# Reshaping an antibody interface on acylphosphatase

The starting design is an antibody Fv that sits across an acidic strand and a neighboring helix of an acylphosphatase from a Gammaproteobacteria bacterium. Binding effects here are model predictions, as are the structures, and experiments might show otherwise.

Target: MYCVKGFVSGRVQGVGFRYFVGRHADTHQLHGYARNLADGRVEFLLQGDKVSVQRVLEQIHRGPSYAKVNDVEVEEIEASEIESRFLTF

Starting design: VH: EVQLVESGGGLVQPGGSLRLSCAASGFTFNKGPTHWVRQAPGKGLEWVASISYSGSRTYYADSVKGRFTISADTSKNTAYLQMNSLRAEDTAVYYCARGDGGIVGFGFEYWGQGTLVTVSS VL: DIQMTQSPSSLSASVGDRVTITCRASQSIFSSLAWYQQKPGKAPKLLIYSADDLQSGVPSRFSGSRSGTDFTLTISSLQPEDFATYYCQQSRRTRRRTFGQGTKVEIK

A model of the two together, with the target as the first chain:
Amino acid sequence: MYCVKGFVSGRVQGVGFRYFVGRHADTHQLHGYARNLADGRVEFLLQGDKVSVQRVLEQIHRGPSYAKVNDVEVEEIEASEIESRFLTF
Amino acid sequence: EVQLVESGGGLVQPGGSLRLSCAASGFTFNKGPTHWVRQAPGKGLEWVASISYSGSRTYYADSVKGRFTISADTSKNTAYLQMNSLRAEDTAVYYCARGDGGIVGFGFEYWGQGTLVTVSS
Amino acid sequence: DIQMTQSPSSLSASVGDRVTITCRASQSIFSSLAWYQQKPGKAPKLLIYSADDLQSGVPSRFSGSRSGTDFTLTISSLQPEDFATYYCQQSRRTRRRTFGQGTKVEIK
């Protein structure tokens, strides 16, 4: 079980970014969350199969059509007991 | 084919300045960070600096903070290392390196050939 | 910064020997460790990522393992082309990826 926490910078709030991450996470059977931060970034957590996490990270670097991704910062963290579905907030 | 090519190395006096370039090509994946790693003659590898693809976030080793500035030009797919107030201990081969899309745990799969910086009187 | 302490600094071995190199992280990095091989005058070459995953094109005689903050590179049967310097690197974060001091593997 592989888990990463990350932050996306750029024009990433109010552009459907969290929904975009959630849809890709669901497609690859990942757990975690995406949330807007007060500083304008989106925070995400992805947990599941390492290859599947990599595929979603590739999509996060791209972002949805209306987003502009300036930076993606990622850190491996300890995997934990998982919520049953991906959360956005 | 993925390529990283450093340039801009040379001989410079202490207190002088030099600007290194790292031109990237052939990446079919995301726009992950670029790193500078140096190796003094006969010594090990030392991480120097990192920059996000867009240039918006930068990080430096304590040994170079305040003297070196990393930057990027996304239109040229090139990162730069501006080295000021150079000292003899900055003498090294400078490599640029990238991992696969900035994914943690994956190490630096791609390295340039290195460019030599010599700081001496 | 996360410090990586590598040992030994050098070792002598013969072709066919089993070689073990260790690296200790100053704090937890989970599985986020890479191993590199470097020959004189050349850039480092990635051997192992994520502690125990073999990079494409690297011979299966190379393997990695982890016990807590201690990491091991093993060469099961040393070959003539394996005489080189080996570095570990923590890669827990996208940036600030620091290296061990290196281990020089020399012919006995």

Numbering runs sequentially along each chain. Antibody residues are labelled heavy or light; all others belong to the target.

Along the strand, heavy Arg57 and light Arg95 form salt bridges with Asp71 and Glu73, while light Arg92 and light Arg93 pair with Glu75. Light Ser31 and light Ser32 hydrogen-bond to Glu76, and light Phe30 covers Glu76 through Glu78. On the helix, the third heavy-chain loop meets Gln54, Leu57 and His61, and light Asp53 pairs with Lys50. This design is the current lead until a variant beats it.

## Trial 1

Light Ile29Leu/Ser31Asn ranks lower than the starting design. Originally, light Ile29 grazes Glu76 and light Ser31 hydrogen-bonds to it. The variant has no reliable modelled pose, so its contacts cannot explain the result.

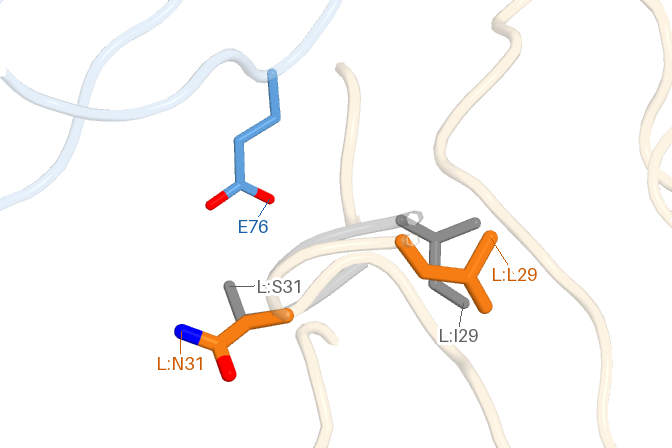
Light Ile29Leu/Ser31Asn is laid onto the earlier pose near Glu76, with old side chains gray, new ones orange and target residues blue. In every panel, a dashed line is a polar contact in that particular model; the discussion ignores those that don't recur across predictions.

## Trial 2

Heavy Phe29Tyr with light Phe30Leu ranks far higher and becomes the current lead. Heavy Tyr29 rests against Arg62, whereas the phenylalanine only brushed Glu58. Light Leu30 covers the same Glu76–Glu78 stretch as its predecessor. The pose also shifts, bringing heavy Lys31 onto His61, Val69 and Asp71. This reseating may matter as much as either side chain.

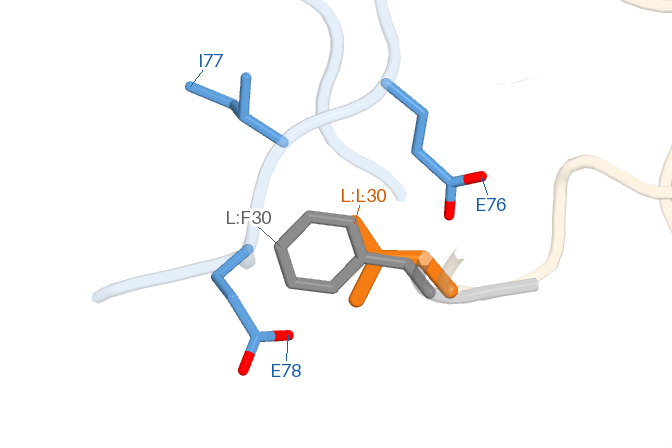
Light Phe30Leu is shown beside Glu76, Ile77 and Glu78.

## Trial 3

Heavy Phe106Leu with light Ser32Tyr underperforms in silico. Heavy residue 106 moves from Tyr2 to Val74. Light Ser32 held Glu76 through both backbone and hydroxyl, while the tyrosine lies against it and bonds to its main chain. Neighboring light-chain bonds to Glu76 and Lys50 disappear, suggesting that the ring crowds a close polar fit.

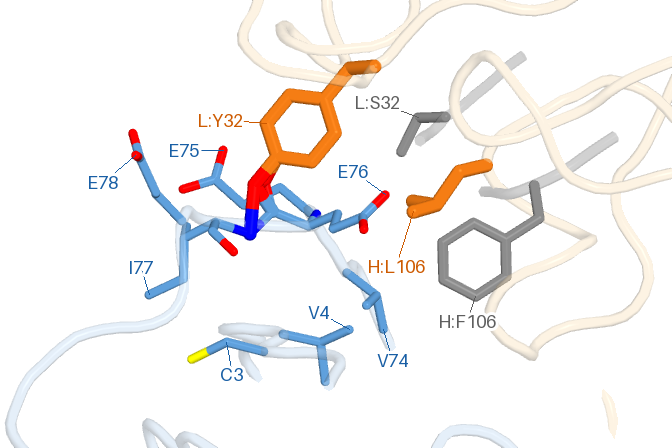
Light Ser32Tyr and heavy Phe106Leu appear with Val4 and the Val74–Glu78 stretch.

## Trial 4

The calculation strongly disfavors heavy Val104Leu with light Leu30Lys. Heavy Leu104 reaches Val4, Leu57 and Val74, where valine hardly met the target. Light Lys30 gains a salt bridge to Glu78 but leaves Ile77. Burying that nonpolar side chain may be worth more than an exposed ion pair, though the contacts do not explain so large a drop.

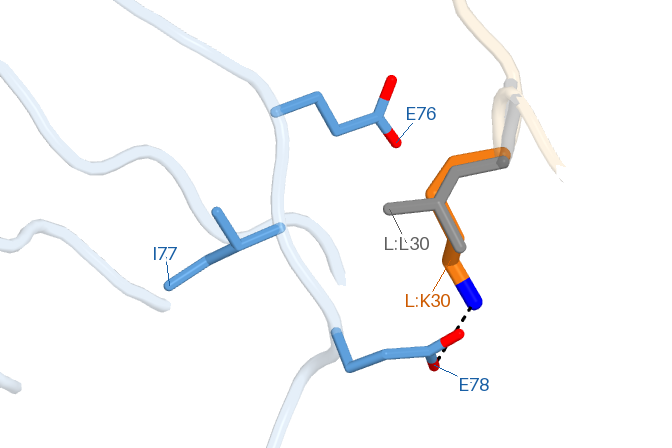
Light Leu30Lys is drawn with Glu76, Ile77 and Glu78.

## Trial 5

Heavy Gly101His/Val104Thr outperforms the current lead in silico and replaces it. Heavy His101 keeps the glycine's backbone bond to His61, adds packing against Glu73 and Val74, and hydrogen-bonds to the Val74 main chain. Heavy Thr104 stays marginal, skimming Gln54 instead of Val74. Linking helix and strand plausibly helps, but the histidine is not tested alone.

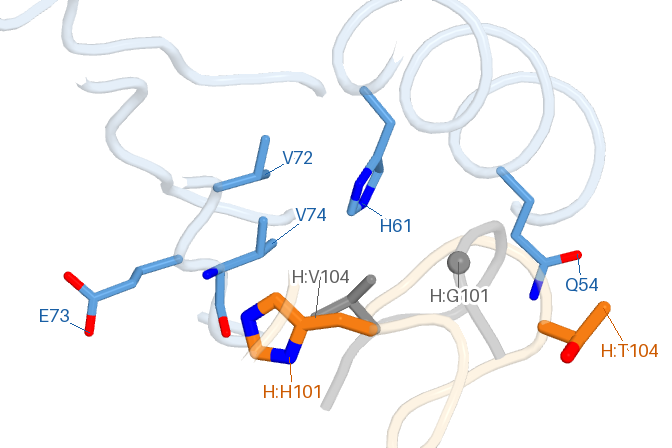
Heavy Gly101His/Val104Thr is shown near Gln54, His61 and Val72–Val74, with the old binder laid onto the new pose.

## Trial 6

Heavy Gly102Lys with light Ser31Gly ranks lower. The lysine reaches Glu58, where glycine sat loosely by Gln54 and Leu57. Light Gly31 keeps the backbone bond to Glu76 but has no hydroxyl to offer it. Heavy His101 also loses its strand contacts, so the cost could come from either chain.

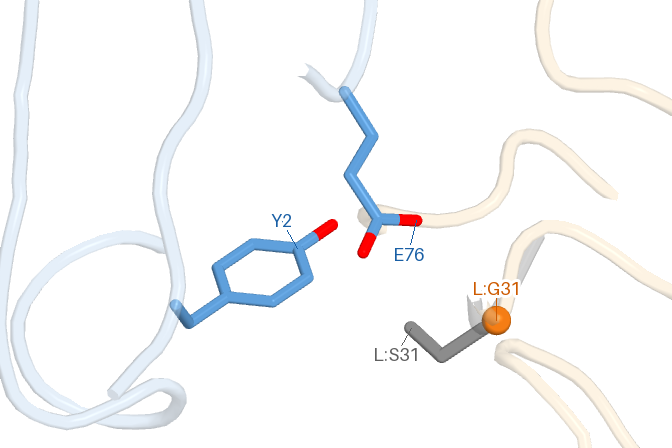
Light Ser31Gly appears beside Tyr2 and Glu76.

## Trial 7

Light Ser31Leu/Ser50Phe is heavily disfavored by the calculation. Light Phe50 settles against Tyr2 and Glu76, replacing a slight contact with Lys50, and light Leu31 retains only the backbone bond to Glu76. Surrounding a carboxylate with nonpolar groups while removing a hydrogen-bond donor is probably costly.

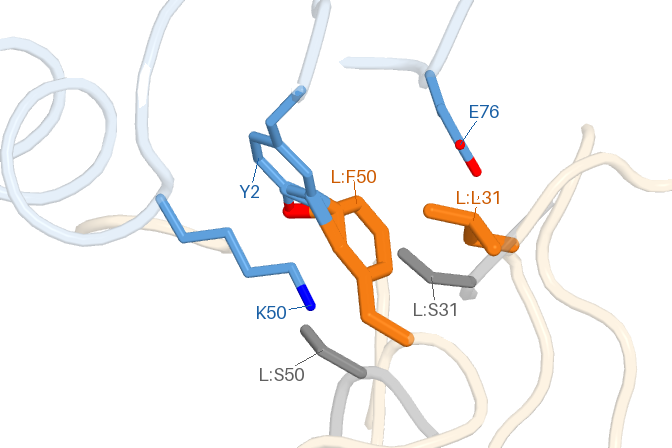
Light Ser31Leu/Ser50Phe is drawn with Tyr2, Lys50 and Glu76.

## Trial 8

With heavy Lys31Tyr/Gly32Thr, the design ranks far lower. Heavy Lys31 lay across Val69, Asp71 and Val72, its backbone bonded to His61 and Val72; the tyrosine simply leans on Arg62. Heavy Thr32 loses the glycine's faint contact with His61 and Val72. The pose shifts, and heavy Tyr53 and heavy Ser54 give up their bonds to Asp71. The bulkier pair apparently pulls this loop off the strand edge.

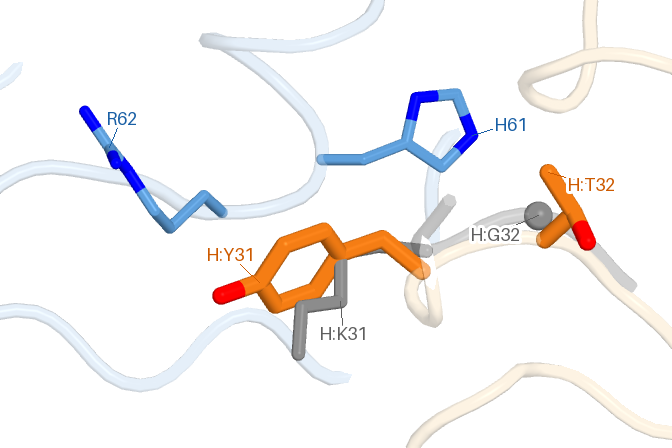
Heavy Lys31Tyr/Gly32Thr is shown near His61 and Arg62, with the old binder laid onto the new pose.

## Trial 9

Heavy Ser54Val with light Arg92Tyr ranks about level with the current lead, which stays. The valine keeps the Asn70 packing and the backbone bond to Asp71, and heavy Ser52 supplies a bond to Asp71 that may replace the lost hydroxyl's. Light Tyr92 gives up the arginine's bond to the Glu76 main chain without an evident net penalty.

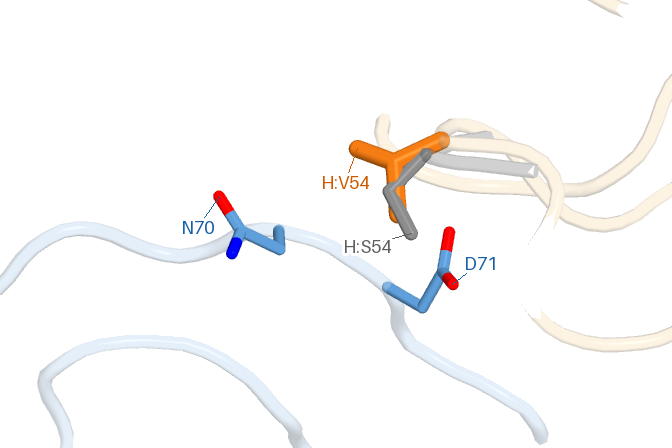
Heavy Ser54Val appears beside Asn70 and Asp71.

## Trial 10

Light Leu30Arg/Arg92Lys underperforms in silico. Light Arg30 trades Ile77 packing for a salt bridge to Glu78. Light Lys92 preserves the bond to the Glu76 main chain and pairs with Glu75. Even on this acidic surface, the added ion pairs bring no predicted gain, perhaps because water competes for them.

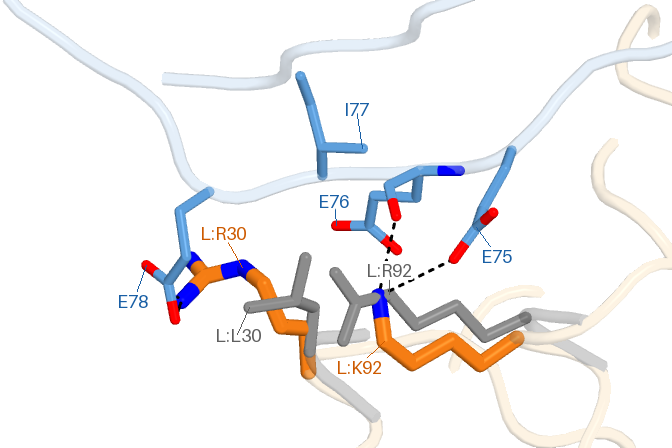
Light Leu30Arg/Arg92Lys is drawn with Glu75 through Glu78.

## Trial 11

The calculation disfavors heavy Tyr53Phe/Gly102Pro. Heavy residue 53 bonds to Asp71 through its backbone, and that survives. The proline presses on Leu57 and His61, but heavy His101 loses its His61 bond and Glu73 packing and turns toward Glu58. Proline restricts the backbone and lacks an amide hydrogen, so it may distort this loop.

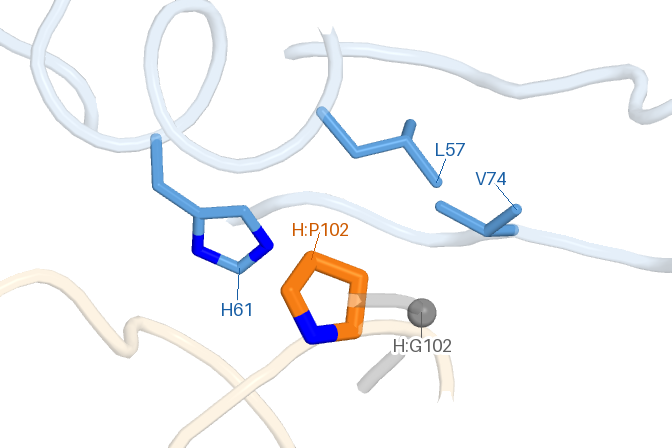
Heavy Gly102Pro is shown with Leu57, His61 and Val74.

## Trial 12

Heavy Tyr29Trp with light Leu30Pro ranks lower. The tryptophan spreads beyond Arg62 to Glu58 and His61, and the proline keeps the leucine's partners, Glu76 through Glu78. Nothing is obviously lost at either site, although heavy Lys31 slips off Val72 and heavy His101 leaves the strand. The contacts give no clear cause.

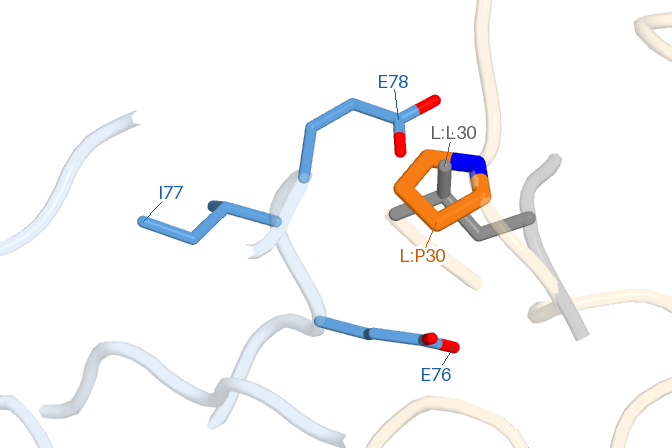
Light Leu30Pro appears against Glu76, Ile77 and Glu78.

## Trial 13

Heavy Ser54Ile/Arg57Glu is disfavored by the calculation. The isoleucine behaves much like the earlier valine, with heavy Ser52 again bonding to Asp71. Heavy Glu57 escapes the arginine's proximity to Arg41 but replaces the Glu73 salt bridge with a like-charge approach, and heavy Tyr59 loses Glu73 too. The charge reversal is the likelier cause.

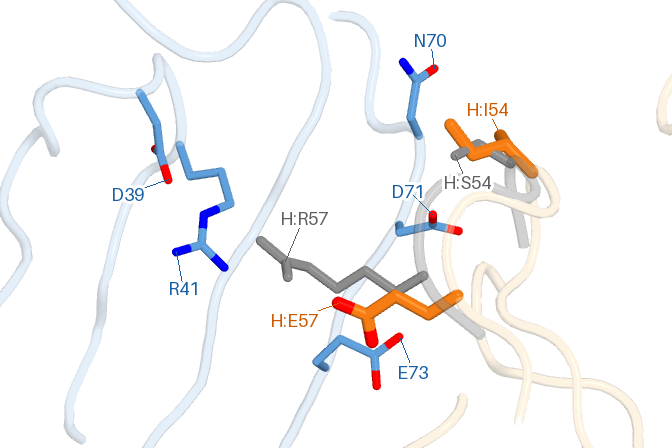
Heavy Ser54Ile/Arg57Glu is drawn with Asp39, Arg41, Asn70, Asp71 and Glu73.

## Trial 14

Heavy Tyr29Glu with light Asp53Pro underperforms in silico. The glutamate stays against Arg62 and adds a salt bridge, while the proline reduces the Lys50 salt bridge to simple packing. One ion pair is exchanged for another, and it is unclear which change does the harm.

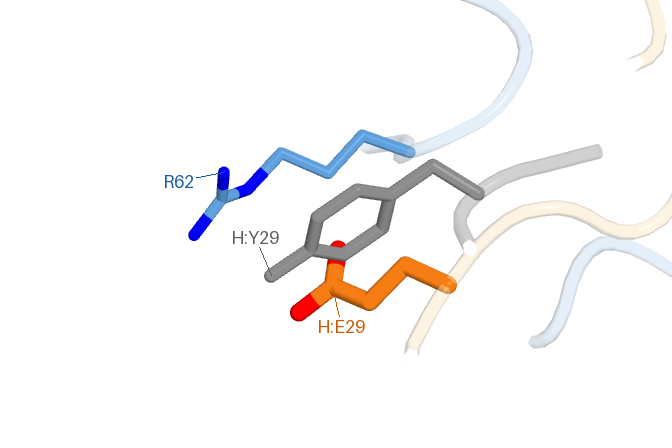
Heavy Tyr29Glu is shown beside Arg62.

## Trial 15

Heavy Ser54Lys with light Asp53Tyr ranks far lower. The lysine forfeits the serine's side-chain bond to Asp71 and puts positive charge near Lys68. The tyrosine lies against Lys50 without the aspartate's salt bridge. Repulsion from Lys68 may help explain why this fares worse than the variants with valine or isoleucine at heavy 54.

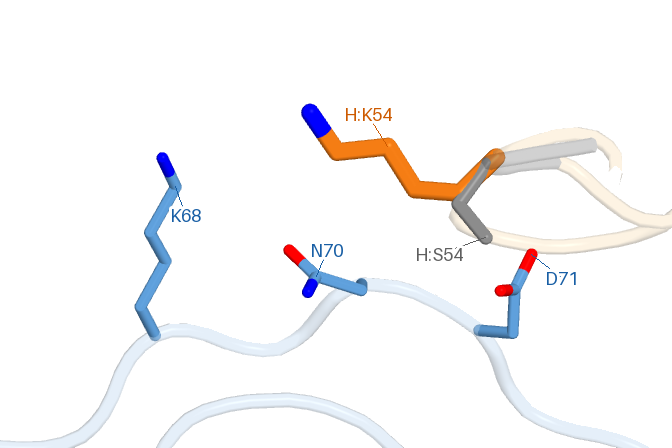
Heavy Ser54Lys appears with Lys68, Asn70 and Asp71.

## Trial 16

Heavy Lys31Asn/Asp100Gly is favored by the calculation and becomes the current lead. Heavy Asn31 keeps the backbone pairing with Val72, extends its packing to Asn70, and hydrogen-bonds to His61 and to the main chains of His61 and Val69. A short amide seems well suited to this junction. Heavy Asp100 only brushed His61; glycine makes no steady contact but may let the loop relax. Heavy His101 leaves the strand for Gln54 and His61, so its strand contacts appear dispensable.

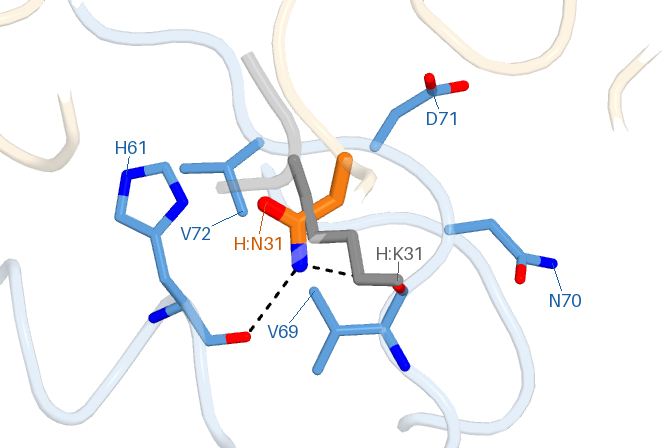
Heavy Lys31Asn is drawn with His61 and Val69 through Val72.

## Trial 17

Light Leu30Arg/Asp53Trp ranks essentially the same, and the current lead stays. The arginine again exchanges Ile77 for a Glu78 salt bridge. The tryptophan drops the Lys50 ion pair but covers Lys50, Val51 and Gln54. Broader packing may compensate, so neither light Leu30 nor light Asp53 looks irreplaceable.

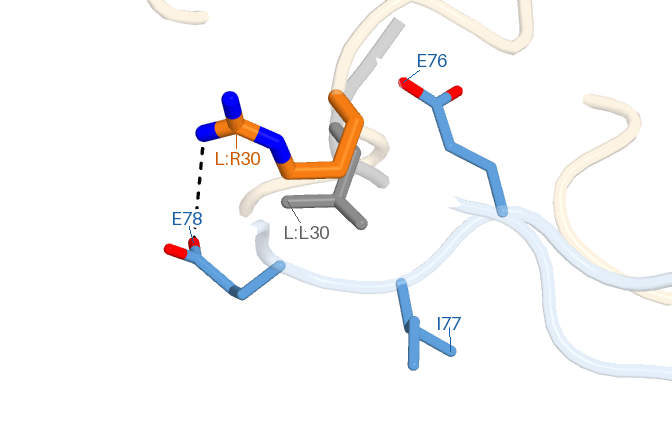
Light Leu30Arg is shown with Glu76, Ile77 and Glu78.

## The final design and what the target wants

The best design comes from trial 16. It carries heavy Phe29Tyr/Lys31Asn/Asp100Gly/Gly101His/Val104Thr and light Phe30Leu, and ranks far higher than the start, with a confidently predicted interface.

Final design: VH: EVQLVESGGGLVQPGGSLRLSCAASGFTYNNGPTHWVRQAPGKGLEWVASISYSGSRTYYADSVKGRFTISADTSKNTAYLQMNSLRAEDTAVYYCARGGHGITGFGFEYWGQGTLVTVSS VL: DIQMTQSPSSLSASVGDRVTITCRASQSILSSLAWYQQKPGKAPKLLIYSADDLQSGVPSRFSGSRSGTDFTLTISSLQPEDFATYYCQQSRRTRRRTFGQGTKVEIK

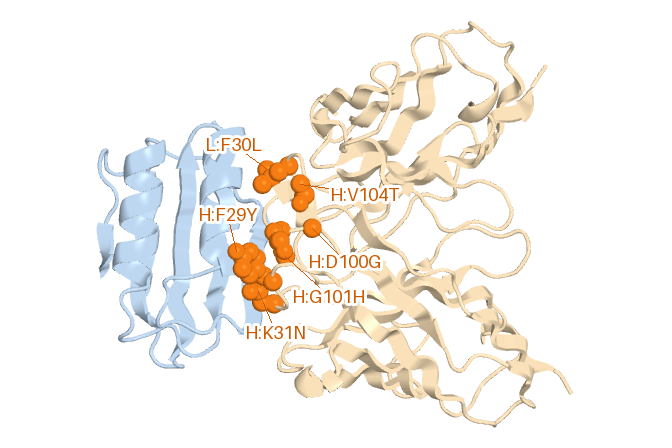
The final complex has the target in pale blue, the binder in pale orange and side chains that differ from the start as orange spheres.

Because the changes come in pairs, individual preferences remain inferences. Where helix meets strand, the predictions favor a compact hydrogen-bonding side chain at heavy 31, with its backbone paired to Val72, and tyrosine at heavy 29 against His61 and Arg62. Over the helix they favor histidine at heavy 101 beside glycine at heavy 102. Heavy Ile103 packs on Tyr2 and the helix, and heavy Phe106 on Val4, Val74 and Glu75.

Along the acidic strand, the favored pattern is small donors and well-placed positive charge: light Ser31 and light Ser32 at Glu76, heavy Ser54 and heavy Ser56 at Asp71, heavy Arg57 at Glu73 and light Arg93 at Glu75. Leucine suits light 30 over Ile77, and light Asp52 and light Asp53 meet Lys50. Heavy 54, light 30, light 53 and light 92 each tolerate some substitution.

The predictions argue against bulk at heavy 31 and 32 together, replacing heavy Gly102 or the serines at Glu76, and placing like charges near Glu73 or Lys68. Extra salt bridges or wider packing do not reliably raise predicted binding; keeping the loops closely seated on the strand edge and helix seems to count for more.